Variants of a minibinder against a Lactococcus sigma factor

The target is a Sigma-70 family RNA polymerase sigma factor from Lactococcus: MTKHKFLIRFYLLGILEESTSRAEKFGERFGSNDTNIKKNRRTIDKLDDIFNPLTEQVRDLIRLRFVDELEIEDIAEQTGLTYNKVYNLCEDPIRAVKKLAKEHYKK

The starting design is a minibinder of 91 residues: HISAEEAVQMLYDVFVLAFTQFYLEKESDDEEDIDRYVVGALLDQLREYRERGGDPEEVLAALDEVPEDDEFLREFVRLARRAAREAIAEQ

Computed backbone of the complex, before any changes:
Amino acid sequence: MTKHKFLIRFYLLGILEESTSRAEKFGERFGSNDTNIKKNRRTIDKLDDIFNPLTEQVRDLIRLRFVDELEIEDIAEQTGLTYNKVYNLCEDPIRAVKKLAKEHYKK
Amino acid sequence: HISAEEAVQMLYDVFVLAFTQFYLEKESDDEEDIDRYVVGALLDQLREYRERGGDPEEVLAALDEVPEDDEFLREFVRLARRAAREAIAEQ
């Protein structure tokens, strides 16, 4: 699984929030590293900045592509959109997720 | 003292957090580098579980009951089993 697909699915399925919230609540029980929990909360905040301004249409398209794993052609048929419109509406948020990883490398 | 089932849940949370941080912080796309990083985090958690009186063999057995019907759960079980075996071997 590609790295950005993994992160998008964890975020959209609520897994990242659920695991981070649970770790925040019980973070000292197993000697968990508080620094890693805080890093994941910041990651969620950055993902919220990417996804919260999106329309429900765009969020639904990303779910169909990354959660339901439908082909763009099938999504276009299902929604009445063109292939290019399905691809292009999702492009900016996907690129923003990919940039999160690249920002760490530039420092 | 927590149950083996609670320990598996905590390991899953560690897996999610560690995998996410590897994606953001490491330049490597090498699958073995990813595996080593995540297994290391899981092993640290199992060491703490053991120090609090838990038995890693019970965790290994509890992992047999995790459904492997999606790729995230399959990867979790694969890496958690490796960590549990290492924790057992340290005894």

The site is mostly helical. The target presents hydrophobic side chains, including F6, L7, F10, I15, L16, F30 and L100, among polar S19, N40 and T43 and positively charged K3, R22, R29 and K39. The starting binder meets this surface mainly with helix 1, helped by the following loop and by helices 2 and 4. All structures and binding effects described here are computed, and none is measured.

The first mutant, L24M in binder helix 1, ranks higher than the start. L24 lies against target T43, L100 and H104, and methionine keeps these neighbours while also reaching A101. Its longer, more flexible side chain probably fits this patch better while staying hydrophobic. The L24M mutant becomes the working design.

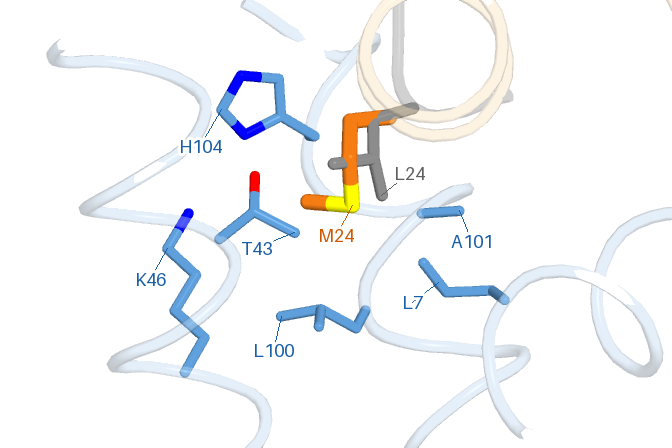
Binder change L24M, with the old side chain in gray, the new one in orange, and target residues including T43, L100, A101 and H104 in blue. Throughout, dashed lines are the polar contacts of just the one model drawn; a bond that most other predictions lack is treated as absent in the text.

D13T, also in helix 1, ranks far lower than the working design. The aspartate forms a salt bridge with target R22 and a hydrogen bond with target S19. Threonine hydrogen-bonds to R22, but the charge pairing and the bond to S19 are gone. A neutral hydroxyl appears to be a poor substitute for the carboxylate, and D13 stays.

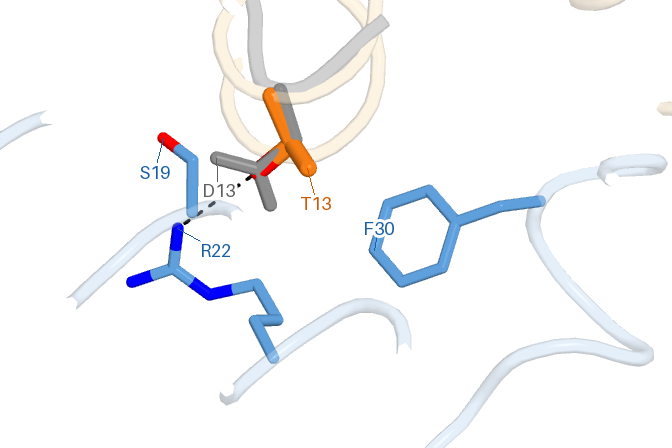
Binder change D13T beside target S19, R22 and F30.

With D13N, the binder is predicted to bind far more weakly. Asparagine has nearly the shape of aspartate and still touches target S19 and R22, yet it makes neither the salt bridge nor the hydrogen bond. This suggests that filling the space is not enough and that the negative charge matters. The change is dropped.

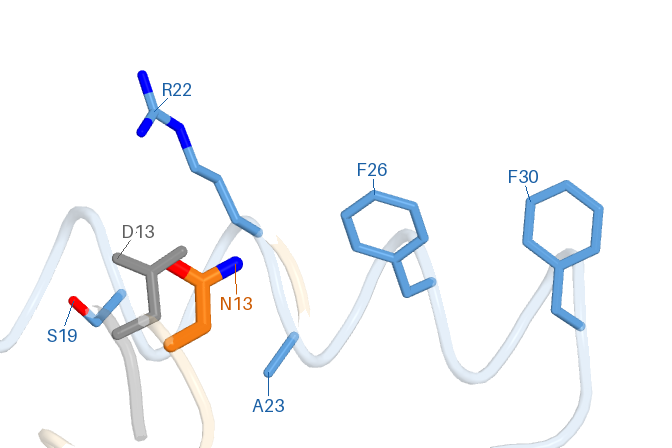
Binder change D13N with target S19, R22, A23, F26 and F30.

L17Q, in the middle of helix 1, comes out behind in the prediction. Leucine rests against target T20 and N40. Glutamine keeps N40 and adds hydrogen bonds to target S19, but it leaves T20, and binder D13 loses its own bond to S19. The new amide may compete with D13 while giving up nonpolar contact. L17 is retained.

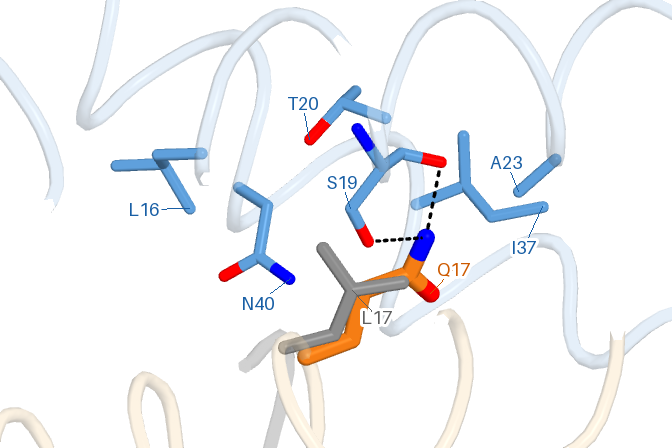
Binder change L17Q near target S19, T20, I37 and N40.

The D13S mutant ranks far worse than the working design and is set aside. Like threonine, serine hydrogen-bonds to target R22 but loses the salt bridge and the bond to target S19. All three neutral replacements share those losses, so the likely requirement is a carboxylate that serves both partners at once.

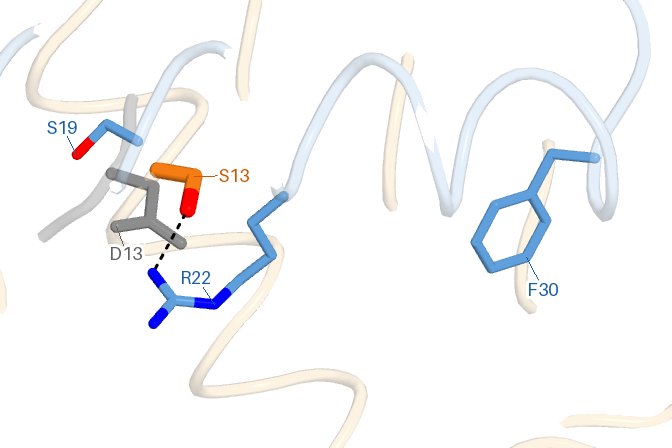
Binder change D13S alongside target S19, R22 and F30.

F72I, in helix 4, ranks about level with the working design. The phenylalanine touches target F6, R9, F10 and I15, whereas the smaller isoleucine reaches only R9 and F10. A salt bridge appears between binder D70 and target R9, which might offset the lost hydrophobic contact. The change is not carried forward.

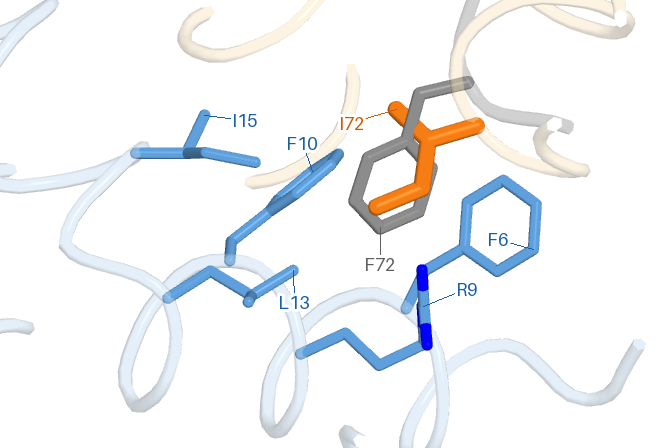
Binder change F72I facing target F6, R9, F10, L13 and I15.

E48F, in helix 2, is predicted to bind more tightly. The glutamate hydrogen-bonds to the backbone of target G31, while phenylalanine instead lies against target F26, F30 and S32. The binder shifts on the target, bringing its I2 against F26 and F30 and its M10 against F26. A hydrophobic cluster around these target rings plausibly outweighs the lost hydrogen bond. E48F joins L24M in the working design.

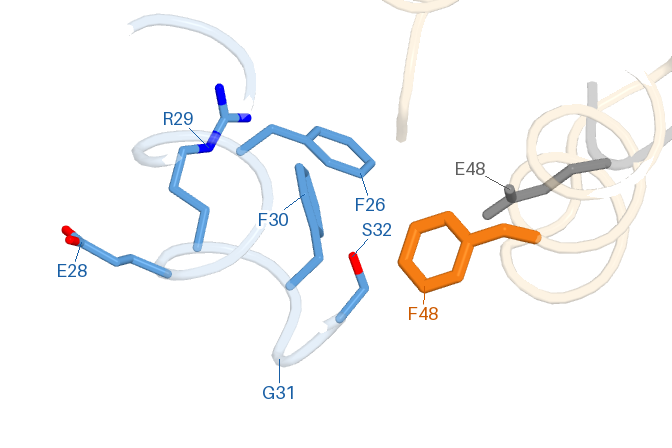
Binder change E48F with target F26, F30, G31 and S32.

Y23E, near the end of helix 1, is predicted to be damaging. Tyrosine contacts target K3 and F6, and glutamate keeps only K3. An acid might seem suited to a neighbouring lysine, but no salt bridge forms in the model. Losing the aromatic contact with F6 is the likely cost, and Y23 stays.

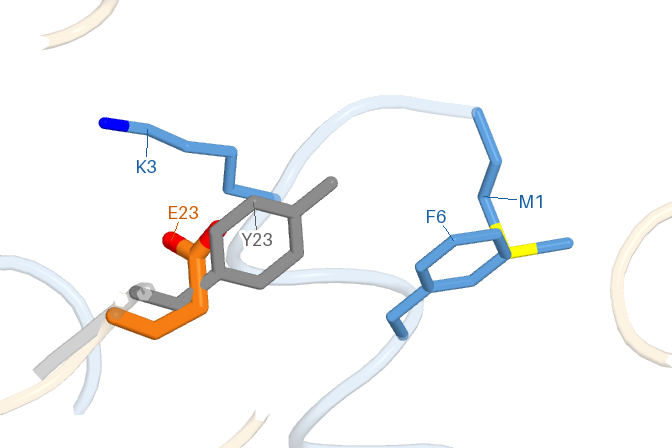
Binder change Y23E next to target M1, K3 and F6.

F72I, now made on the design carrying E48F, is predicted to be tolerated, with no clear gain or loss. Isoleucine keeps target F10 and trades target F6 for R9. The binder also shifts, so that its I2 leaves target F26 and F30 while its M10 returns to target R29 and F30. These exchanges may roughly cancel. The working design keeps F72.

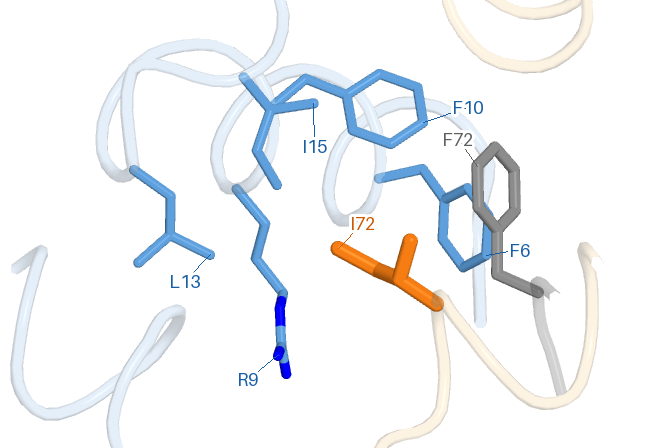
Binder change F72I among target F6, R9, F10 and I15.

The charge reversal R52E, in helix 2, ranks lower. Arginine lies along target F30 and hydrogen-bonds to its backbone, whereas glutamate finds no lasting partner on the target. The binder moves, and its I2 and M10 come away from target F26. Arginine's reach and ability to donate hydrogen bonds probably help hold this end of the interface in place, so R52 is kept.

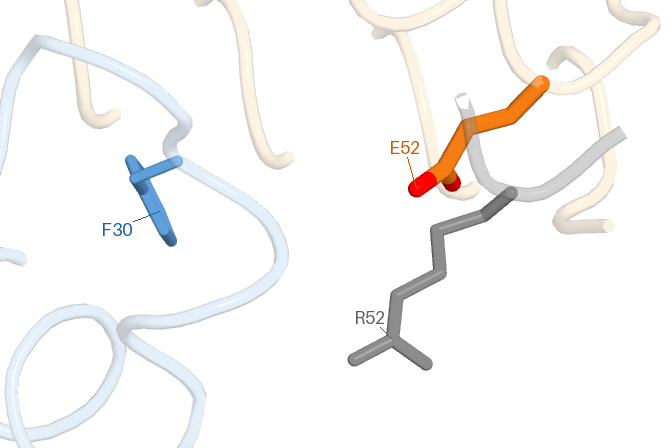
Binder change R52E beside target F30.

M10Y, in helix 1, comes out ahead in the prediction. Methionine touches only target F26. Tyrosine keeps that contact, adds target A23 and hydrogen-bonds to target S32, although binder F48 loses touch with F26. A ring tipped with a hydroxyl seems well matched to a hydrophobic patch with a polar rim. The working design now carries M10Y, L24M and E48F.

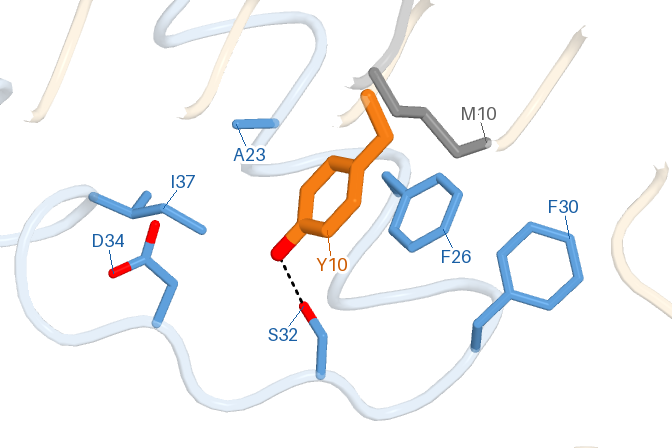
Binder change M10Y with target A23, F26, F30 and S32.

On this working design, F72I ranks worse. Phenylalanine spans target F6 and F10, but isoleucine touches only F10, without the contact to target R9 that it made in the earlier mutants. The loss of F6 may therefore go uncompensated. F72 stays, and the comparison shows that a change tolerated in one background can carry a cost in another.

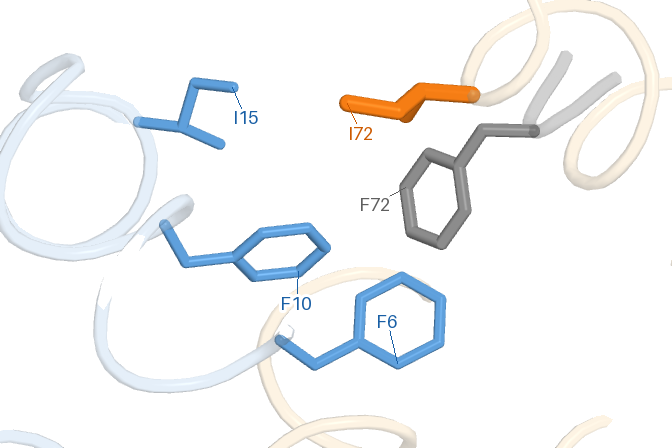
Binder change F72I near target F6, F10 and I15.

T20S, in helix 1, is predicted to bind more weakly. Binder T20 sits against target L16 and N40. Serine gains a hydrogen bond to N40 but no longer touches L16. The nonpolar contact offered by threonine's methyl group is apparently worth more than the new bond, and the change is dropped.

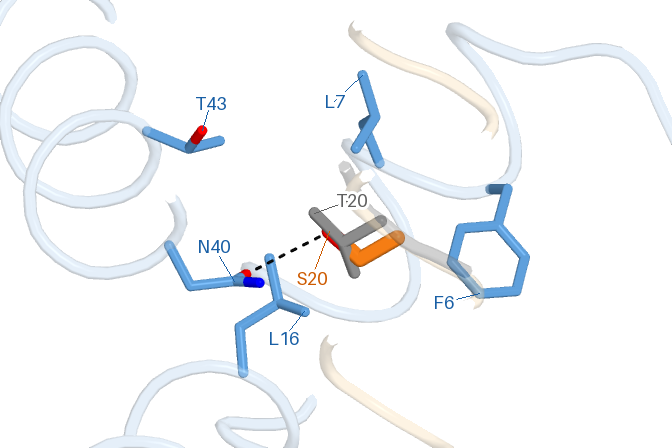
Binder change T20S with target L7, L16, N40 and T43.

L17E ranks far lower than the working design. By now the leucine nestles among target S19, T20, N36, I37 and N40, with a hydrogen bond from its backbone to N40. Glutamate retains only N36, and the binder shifts, separating its Y10 from target A23 and S32. Burying a charge here is probably costly. Together with L17Q, this points to a need for a nonpolar side chain, and L17 remains.

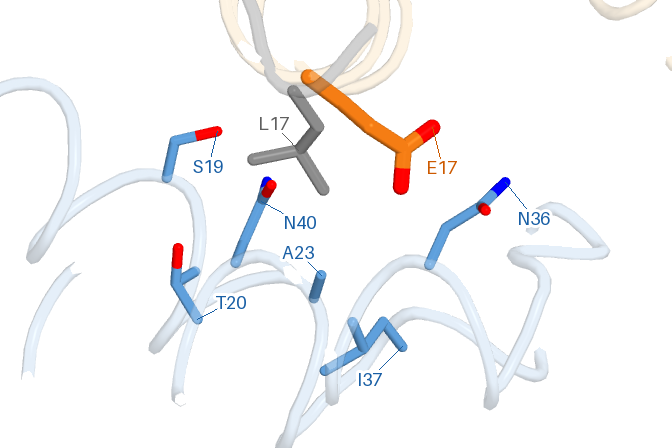
Binder change L17E among target S19, T20, N36, I37 and N40.

The Y10E mutant comes out far behind in the prediction. Tyrosine's contacts with target A23 and F26 and its hydrogen bond to target S32 all disappear, leaving glutamate touching target R29 without a salt bridge. The binder repositions, and its I2 loses target F26 and F30. A charged side chain seems unable to support the cluster that methionine and tyrosine both join. Y10 is kept.

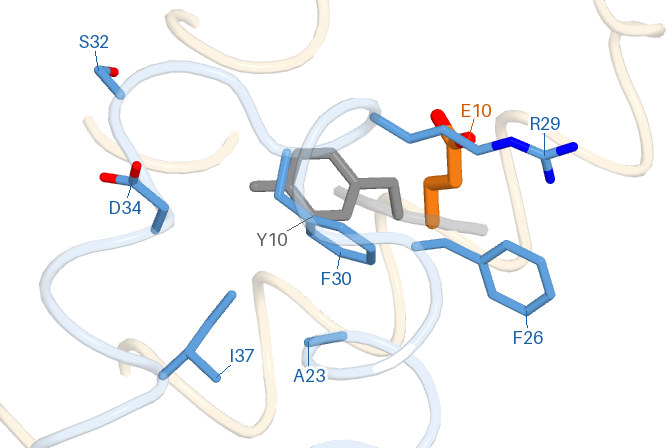
Binder change Y10E with target A23, F26, R29, F30 and S32.

D29S, in the loop after helix 1, leaves the ranking essentially unchanged. In the working design the aspartate only grazes target K3 and H104, and serine has similarly faint contact with K3. The salt bridge that D29 makes with K3 in the starting design is already absent, so there is probably little to lose. The change is not adopted.

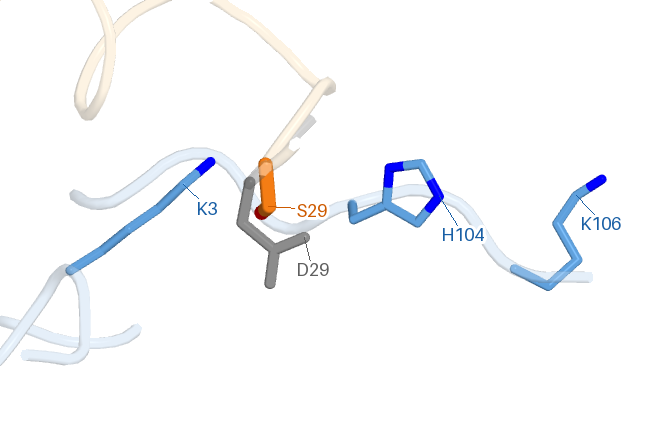
Binder change D29S near target K3, H104 and K106.

The best design overall carries M10Y, L24M and E48F, ranks far higher than the start, and has a confidently predicted interface. Its sequence is: HISAEEAVQYLYDVFVLAFTQFYMEKESDDEEDIDRYVVGALLDQLRFYRERGGDPEEVLAALDEVPEDDEFLREFVRLARRAAREAIAEQ

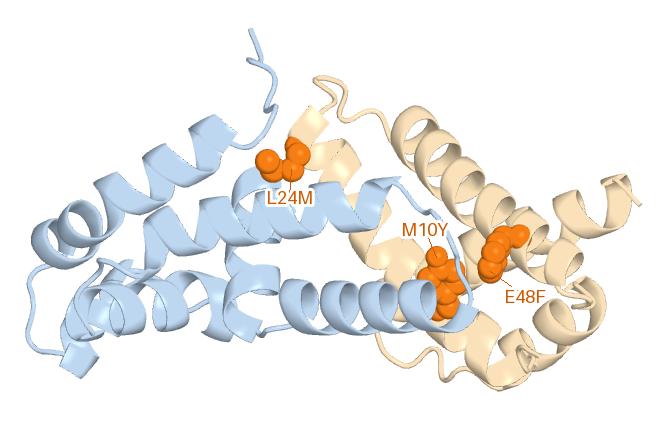
The whole final complex, with the target in pale blue, the binder in pale orange, and the side chains that differ from the start as orange spheres.

Against this target, the predictions favor an interface carried by binder helix 1. Position 13 needs aspartate, among the residues tried, to engage target R22 and S19. Position 17 favors nonpolar leucine, and position 20 favors threonine, which reaches target L16. Further along, tyrosine at 23 covers target F6, and flexible methionine at 24 fits against target L7, T43 and L100.

Around target F26 and F30, the predictions favor aromatic side chains supported by hydrogen bonds: tyrosine at binder position 10 bonding to target S32, phenylalanine at 48, and arginine at 52 bonding to the backbone of target F30. Phenylalanine at 72 is the safer partner for target F6 and F10, since isoleucine is tolerated only in some backgrounds. Loop position 29 accepts either aspartate or serine.

The changes most to avoid are neutralizing binder position 13 and placing an acid at 10 or 17. A polar amide at 17 and a smaller side chain at 20 also rank lower. Although the site is rich in lysine and arginine, glutamate is predicted to weaken binding at positions 10, 17, 23 and 52. In these models, negative charge is valuable where it forms a well-placed salt bridge and costly where it displaces close nonpolar contact.